Substitutions in a nanobody against acylphosphatase

The target is an acylphosphatase from Alphaproteobacteria: MEDALALHLLIHGRVQGVGYRAWFAEEAQARGLAGFVRNRREGTVEAVVAGPEAEVEALAEACLAGPRAAAVTKVERGAVEGEVPHGSGFRVLSTV

The starting nanobody, numbered sequentially along its chain, is: EVQLVESGGGLVQAGGSLRLSCVASGITVSSRVLAWYRQPPGNERDWVATIFFGMKLYADSVKGRFTVSRDNAKNTLYLQMNSLEPEDTATYYCWDEDDDIWGQGTLVTVSS

The predicted pose of the binder on its target:
């Protein structure tokens, strides 16, 4: 039985305007993960990703690279407050 | 048709509390990305809080003072506002991000 994990990610660097959100959403959807991704006005990309631990960890690792045009300098990981139900889908949200 | 109706605004002294409500129709709040925004007089709308299932996210200016929540049985989104400051004076809006639907807003005035 596979363990579940949810992570809150803040992704720093040249990560806005480079297709990062679209890339993240495609990766999350391909892995069957739930959550969201959005830009923050201070220049970061913020994401929550939840699902099977192995898939969540793989995507969190892939975030260090991102899409070709990105230049990631740091990925901060944090706990998620509250539950994100399995199968609730993955969303791209508005910039905040 | 999706409608969002805010209520609970009013005049309150600094340090006080208010709870805003946003009653939804035409959608089920439990599966939606919902948010609170506020528009101070003469300014643009600013993000306040987002709720997506059990996740709750807040603007830095309100963390620790405001709490967003849902009551699925009443199909209602809430914003509990504590330790209010004059800078919190604004018209507060709820927003269904999934359908890009806004409520009409409810005015909160915080006096010193």
């Amino acid at each position: 039985m596979e363990d579940a994990l949810a992570l809150h990610l803040l992704i720093h660097g040249r990560v806005q305007g480079v297709g990062y959100r679209a890339w993240f959403a495609e990766e999350a959807q391909a892995r069957g993960l739930a959550g969201f991704v959005r830009n923050r006005r201070e220049g970061t990309v913020e994401a929550v990703v939840a699902g099977p631990e192995a898939e969540v960890e793989a995507l969190a690792e892939a975030c260090l690279a991102g899409p070709r045009a990105a230049a990631v300098t740091k990925v901060e990981r944090g706990a998620v407050e509250g539950e994100v139900p399995h199968g609730s889908g993955f969303r791209v949200l508005s910039t905040v | 048709e999706v409608q969002l109706v805010e209520s609970g605004g009013g005049l309150v002294q600094a340090g006080g509390s208010l709870r805003l409500s946003c009653v939804a129709s035409g959608i089920t709040v439990s599966s939606r990305v919902l948010a609170w925004y506020r528009q101070p007089p003469g300014n643009e709308r600013d993000w306040v809080a987002t709720i997506f299932f059990g996740m709750k996210l807040y603007a830095d200016s309100v963390k620790g003072r405001f709490t967003v929540s849902r009551d699925n049985a009443k199909n209602t989104l809430y914003l509990q506002m504590n330790s209010l400051e004059p800078e919190d004076t604004a018209t507060y809006y709820c927003w269904d991000e999934d359908d890009d639907i806004w409520g009409q807003g409810t005015l909160v005035t915080v006096s010193s």

All structures and binding effects here are computed predictions, not experimental measurements.

The starting nanobody is the baseline. The first candidate has aspartate in place of Leu57, a CDR2 residue resting on target Phe36, and glutamine in place of Glu97, a CDR3 residue that touches target Leu93 and hydrogen-bonds to Ser94. It ranks about level, so the baseline stays. The pose shifts: Asp57 forms a salt bridge with target Arg38, while Gln97 loses the Ser94 bonds. Gain and loss may cancel.

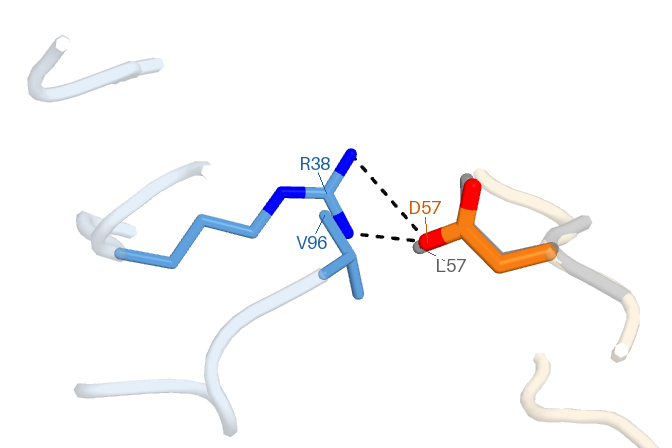
Aspartate in place of Leu57 near target Arg38 and Val96, with the old binder laid onto the new pose (old side chain gray, new orange, target blue). Here and below, any dashes link polar atoms that lie close in one sampled model; the text follows the consensus of the predictions, so the two can differ.

Next comes proline in place of Gly54, whose backbone hydrogen-bonds to that of target Glu83, with alanine in place of Asp98, which forms a salt bridge with target Arg91. This candidate is predicted to bind worse and has no reliable pose. Proline lacks a backbone NH and alanine lacks a charge, so either could break an interaction.

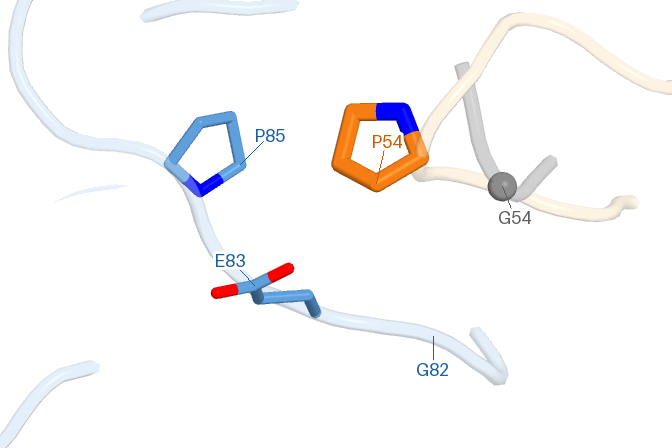
Proline in place of Gly54, with target Gly82, Glu83 and Pro85.

Another candidate puts lysine in place of Met55, which lies against target Phe36, Val48, Val80 and Val84, and serine in place of the Ser94-bonding Glu97. It ranks far lower, and its position on the target is uncertain. Burying a charge among hydrophobic residues is probably costly, and serine may be too short to make the glutamate's bonds.

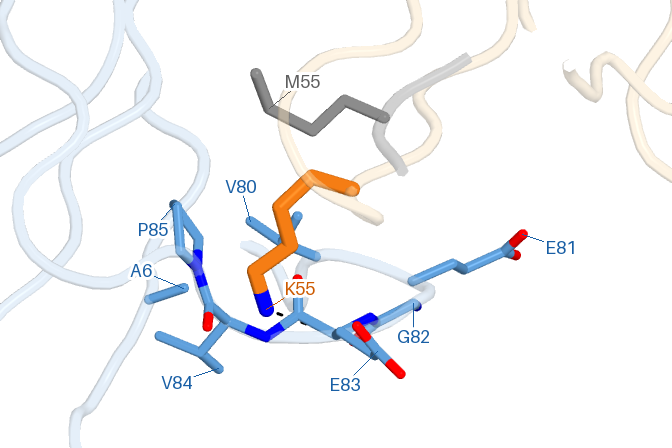
Lysine in place of Met55, with target Ala6 and Val80 through Pro85.

Arginine in place of Phe52 is tried with phenylalanine in place of both Leu57 and Asp98. Phe52 lies on target Gly35, Phe36 and Arg91, Leu57 on Phe36, and Asp98 pairs with Arg91. The result is a poorer predicted binder with no trustworthy pose. Adding a positive charge near target Arg91 while removing its acidic partner could be responsible.

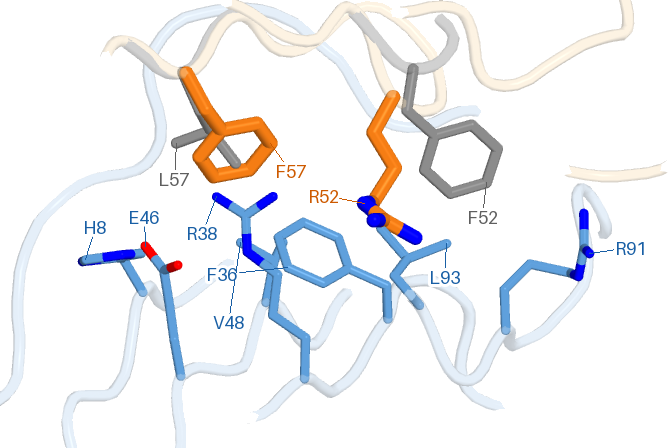
Arginine in place of Phe52 and phenylalanine in place of Leu57, laid onto the earlier pose near target Phe36, Arg38 and Arg91.

The next candidate has glutamine in place of Thr50, which hydrogen-bonds to target Arg38, histidine in place of Lys56, which grazes target Glu81, and tryptophan in place of Asp98, the partner of target Arg91. It ranks worse, and the model cannot place it reliably. Losing the acid at 98 is again a suspect, though the substitutions cannot be separated.

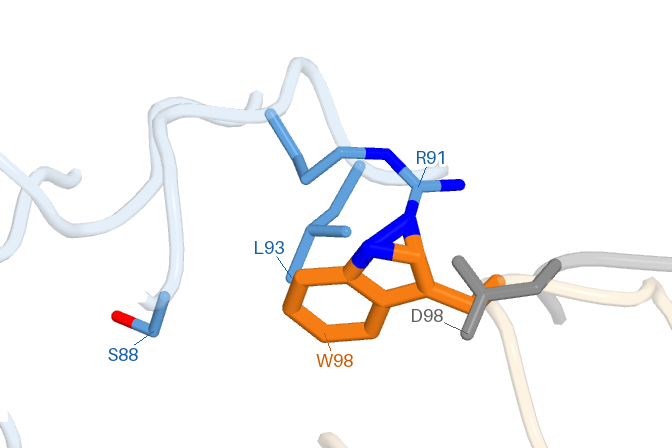
Tryptophan in place of Asp98, with target Ser88, Arg91 and Leu93.

Asparagine in place of Gly54 alters only the residue bonded to the backbone of target Glu83. The candidate is predicted to bind about as well, and the baseline is unchanged. Asn54 leans against Glu83 without the backbone bond, suggesting that there is room for a side chain and that this bond is replaceable.

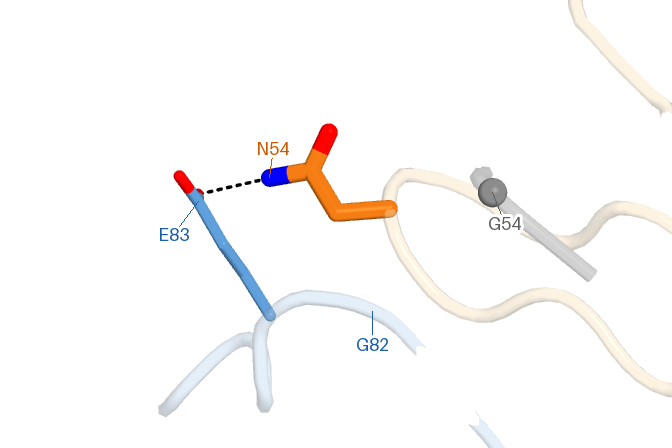
Asparagine in place of Gly54, with target Gly82 and Glu83.

Tyrosine in place of Thr50 and lysine in place of Leu57 change residues that touch target Arg38 and Phe36, respectively. This candidate is a much poorer predicted binder, with no dependable pose. The tyrosine ring may crowd a space suited to threonine, and the lysine may be repelled by Arg38.

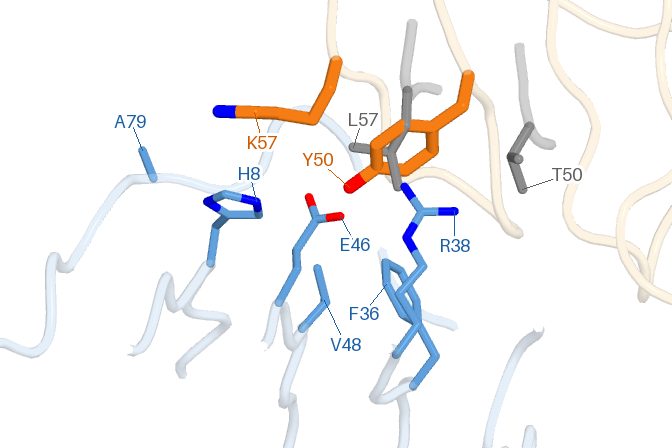
Lysine in place of Leu57 and tyrosine in place of Thr50, near target Phe36, Arg38 and Glu46.

Isoleucine in place of Val33, a CDR1 residue against target Leu93, comes with serine in place of Asp98, the acid facing target Arg91. The candidate ranks lower and its pose is unresolved. Isoleucine might be too large, but every candidate lacking an acid at 98 has fallen, which points toward the salt bridge.

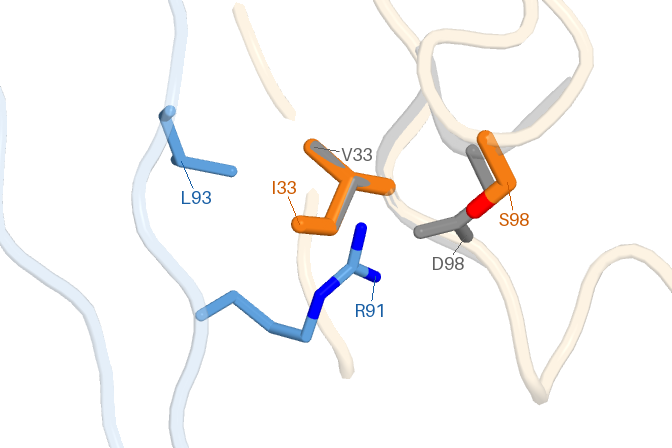
Isoleucine in place of Val33 and serine in place of Asp98, laid onto the earlier pose beside target Arg91 and Leu93.

Threonine in place of Leu57 is tested alone, changing the side chain that rests on target Phe36. It is predicted to bind better and becomes the baseline. Thr57 hydrogen-bonds to target Arg38, and the nanobody's Met55 gains contact with target Gly35. A small hydroxyl-bearing residue seems to suit this polar edge of the target's sheet better than leucine.

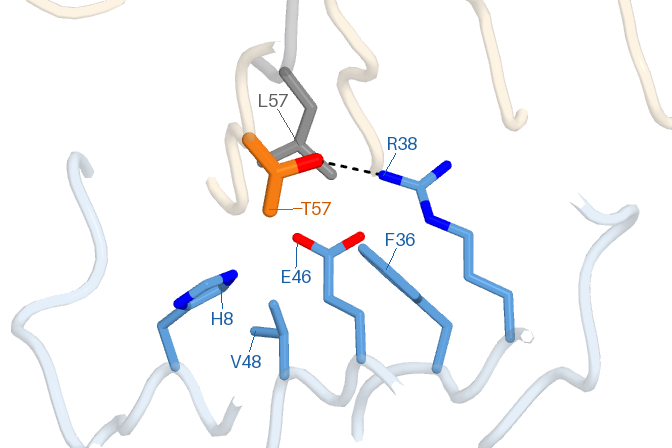
Threonine in place of Leu57, with target His8, Phe36, Arg38, Glu46 and Val48.

The following candidate has leucine in place of Met55, now against target Gly35, Val48, Val80 and Val84, and glutamate in place of Asp98, still paired with target Arg91. It ranks higher, and both substitutions are carried forward. Leu55 keeps the three valines and trades Gly35 for Ala50, while Glu98 preserves the salt bridge. The nanobody's Thr50 and Phe53 also gain contacts with target Phe36 and Val84, respectively. Each substitution keeps its chemistry while changing shape, so either may refine the fit.

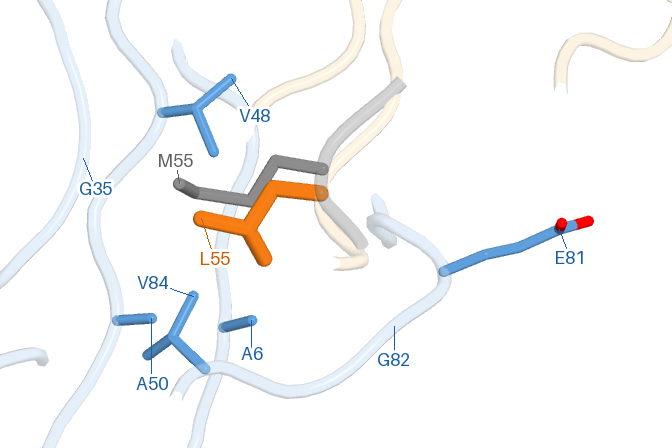
Leucine in place of Met55, among target Gly35, Val48, Ala50 and Val84.

Leucine in place of Val29, which has no lasting target contact, is combined with isoleucine in place of Thr57, bonded to target Arg38, and aspartate in place of Glu97, bonded to the backbone and side chain of target Ser94. The candidate is predicted to bind far worse. Leu29 makes no steady contact either. Ile57 lies against target His8, Val48 and Val80 but loses the Arg38 bond, and Asp97 keeps only the bond to Ser94's backbone. Framework Trp47 also leaves target Val96. The added hydrophobic contact apparently cannot make up for these losses.

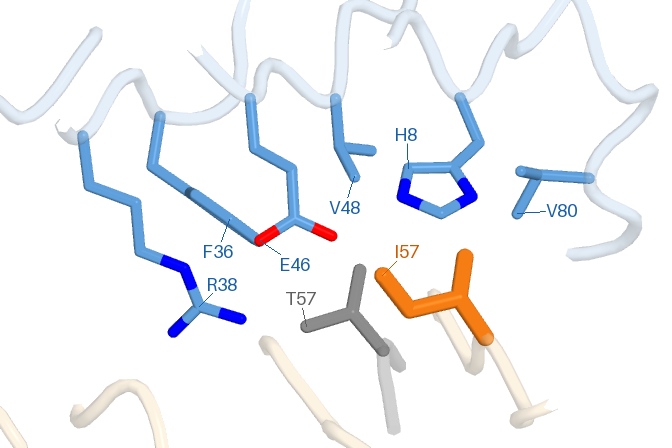
Isoleucine in place of Thr57, near target His8, Arg38, Val48 and Val80.

Now valine stands in place of Phe53, which covers target Val84, Pro85 and Ser88, and tyrosine in place of Trp95, which only brushes target Ser94. This is a poorer predicted binder. Val53 reaches only Pro85, Tyr95 has no steady contact, and the nanobody's Leu55 loses target Val84. Valine is probably too small to cover this loop, although the tyrosine may also contribute.

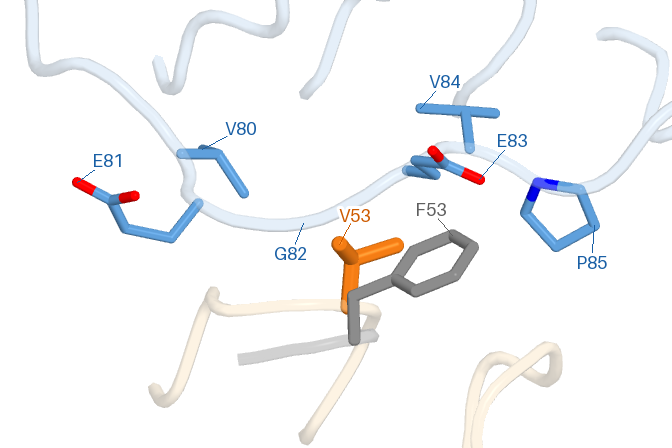
Valine in place of Phe53 beside target Val80 through Pro85, with the old binder laid onto the new pose.

Another candidate has aspartate in place of Arg32, serine in place of Gly54 and lysine in place of Asp100. Of the old residues, only Gly54 has a steady contact, its backbone bond to target Glu83. The candidate ranks better and becomes the baseline. Ser54 hydrogen-bonds to the Glu83 backbone, Lys100 grazes target Ser94, and Asp32 makes no steady contact, though the backbone of neighboring Ser31 now bonds to target Arg91. Reversing the charge at 32 may ease the approach to Arg91, but no single substitution can take the credit.

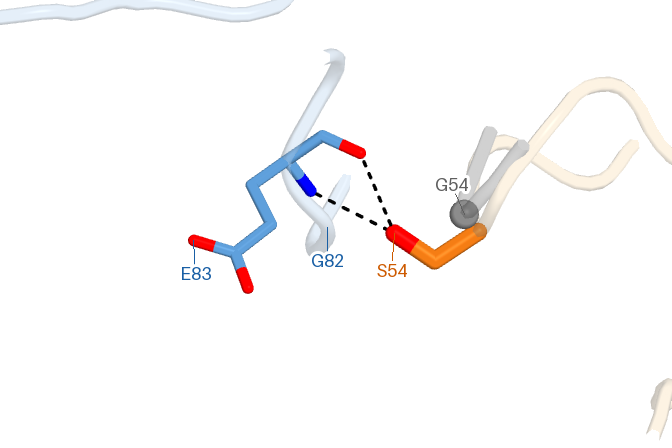
Serine in place of Gly54, with target Gly82 and Glu83.

Asparagine in place of Ser54 and histidine in place of Thr57 change the residues bonded to target Glu83 and Arg38, respectively. The candidate ranks much lower. Asn54 only skims target Glu81 through Glu83, and His57 bonds to target His8 and Glu46 instead of Arg38. Because asparagine at 54 was tolerated earlier, histidine is the likelier cause, though losing the serine may matter too.

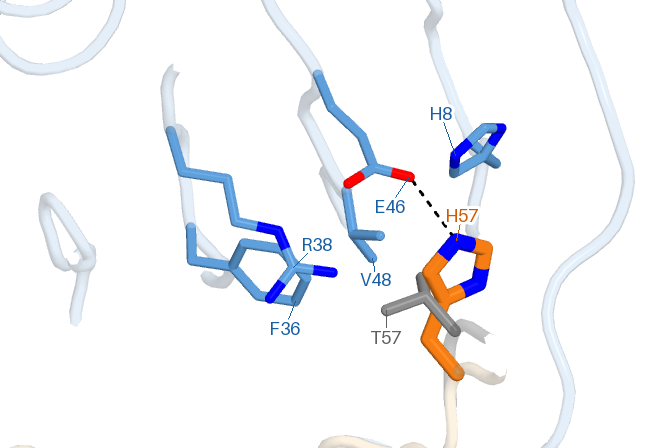
Histidine in place of Thr57, with target His8, Phe36, Arg38, Glu46 and Val48.

Glycine in place of Lys56, which lightly touches target Val80, is paired with alanine in place of Asp99, which has no steady contact. This is a better predicted binder, and it becomes the baseline. Neither new residue touches much, so their own contacts do not explain the gain. Elsewhere, the nanobody's Asp32 forms a salt bridge with target Arg91 as the Ser31 bond disappears, and Phe52 reaches target Val84. Glycine may let CDR2 settle differently.

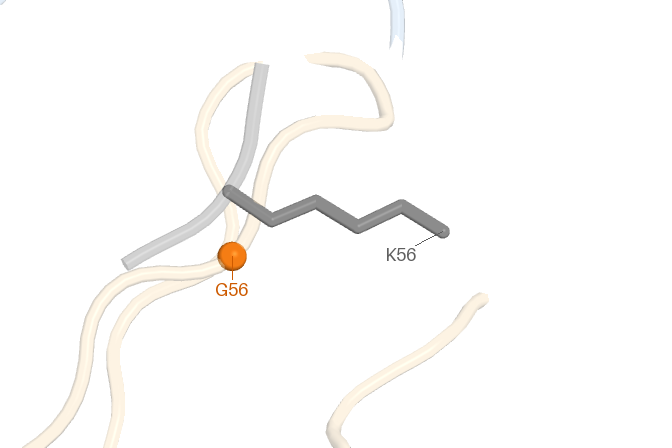
Glycine in place of Lys56, with no target residue close enough to be drawn.

Arginine in place of Asp32, the new partner of target Arg91, is tried with tryptophan in place of Phe52, which lies on target Gly35, Phe36, Val84 and Arg91. The candidate is predicted to bind much worse, and the baseline stands. Arg32 has no steady contact. Trp52 keeps Gly35 and Phe36 and adds Ala34, Val48 and Pro85, but leaves Val84 and Arg91. The nanobody's Phe53 also loses Arg91. The broken salt bridge and the larger ring could both be disturbing the arrangement around that arginine.

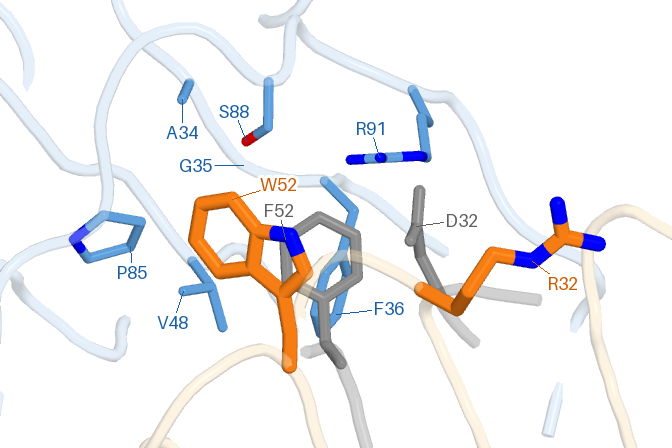
Tryptophan in place of Phe52 and arginine in place of Asp32, near target Gly35, Phe36, Pro85 and Arg91.

The best design overall carries Asp32, Ser54, Leu55, Gly56, Thr57, Glu98, Ala99 and Lys100. It ranks far higher than the start and has a confidently modelled interface: EVQLVESGGGLVQAGGSLRLSCVASGITVSSDVLAWYRQPPGNERDWVATIFFSLGTYADSVKGRFTVSRDNAKNTLYLQMNSLEPEDTATYYCWDEEAKIWGQGTLVTVSS

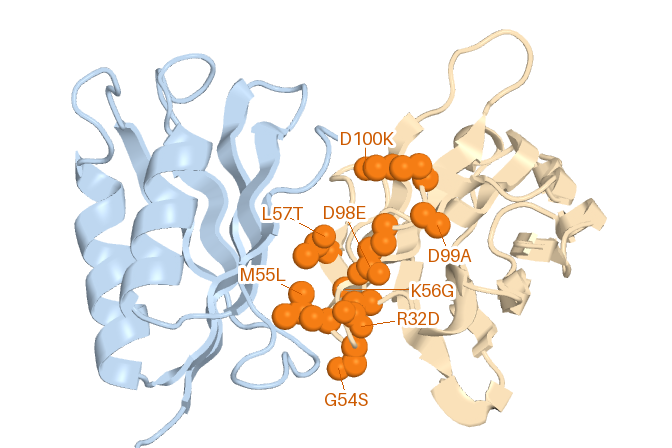
The whole final complex, with the target pale blue, the binder pale orange and side chains that differ from the start as orange spheres.

The predictions favor a hydrophobic CDR2 center flanked by polar contacts. Phenylalanines at nanobody positions 52 and 53 cover target Gly35, Phe36, Val84, Pro85 and Arg91, while leucine at 55 sits on target Val48 and Val80. On one side, threonines at 50 and 57 hydrogen-bond to target Arg38, with Thr57 also reaching Glu46 and framework Trp47 lying on Arg38, Arg40 and Val96. On the other, acids at 32 and 98 pair with target Arg91, Val33 rests on Leu93, and Glu97 and Lys100 bond to Ser94. Serine at 54 and glycine at 56 suit the loop.

The predictions disfavor positive charges at 32, 52, 55 or 57, bulky residues at 50 or 57, a larger ring at 52, a small side chain at 53, proline at 54, shortening Glu97 and losing the acid at 98. These warnings come from combined substitutions and remain inferences, while threonine at 57 is the only gain shown in isolation.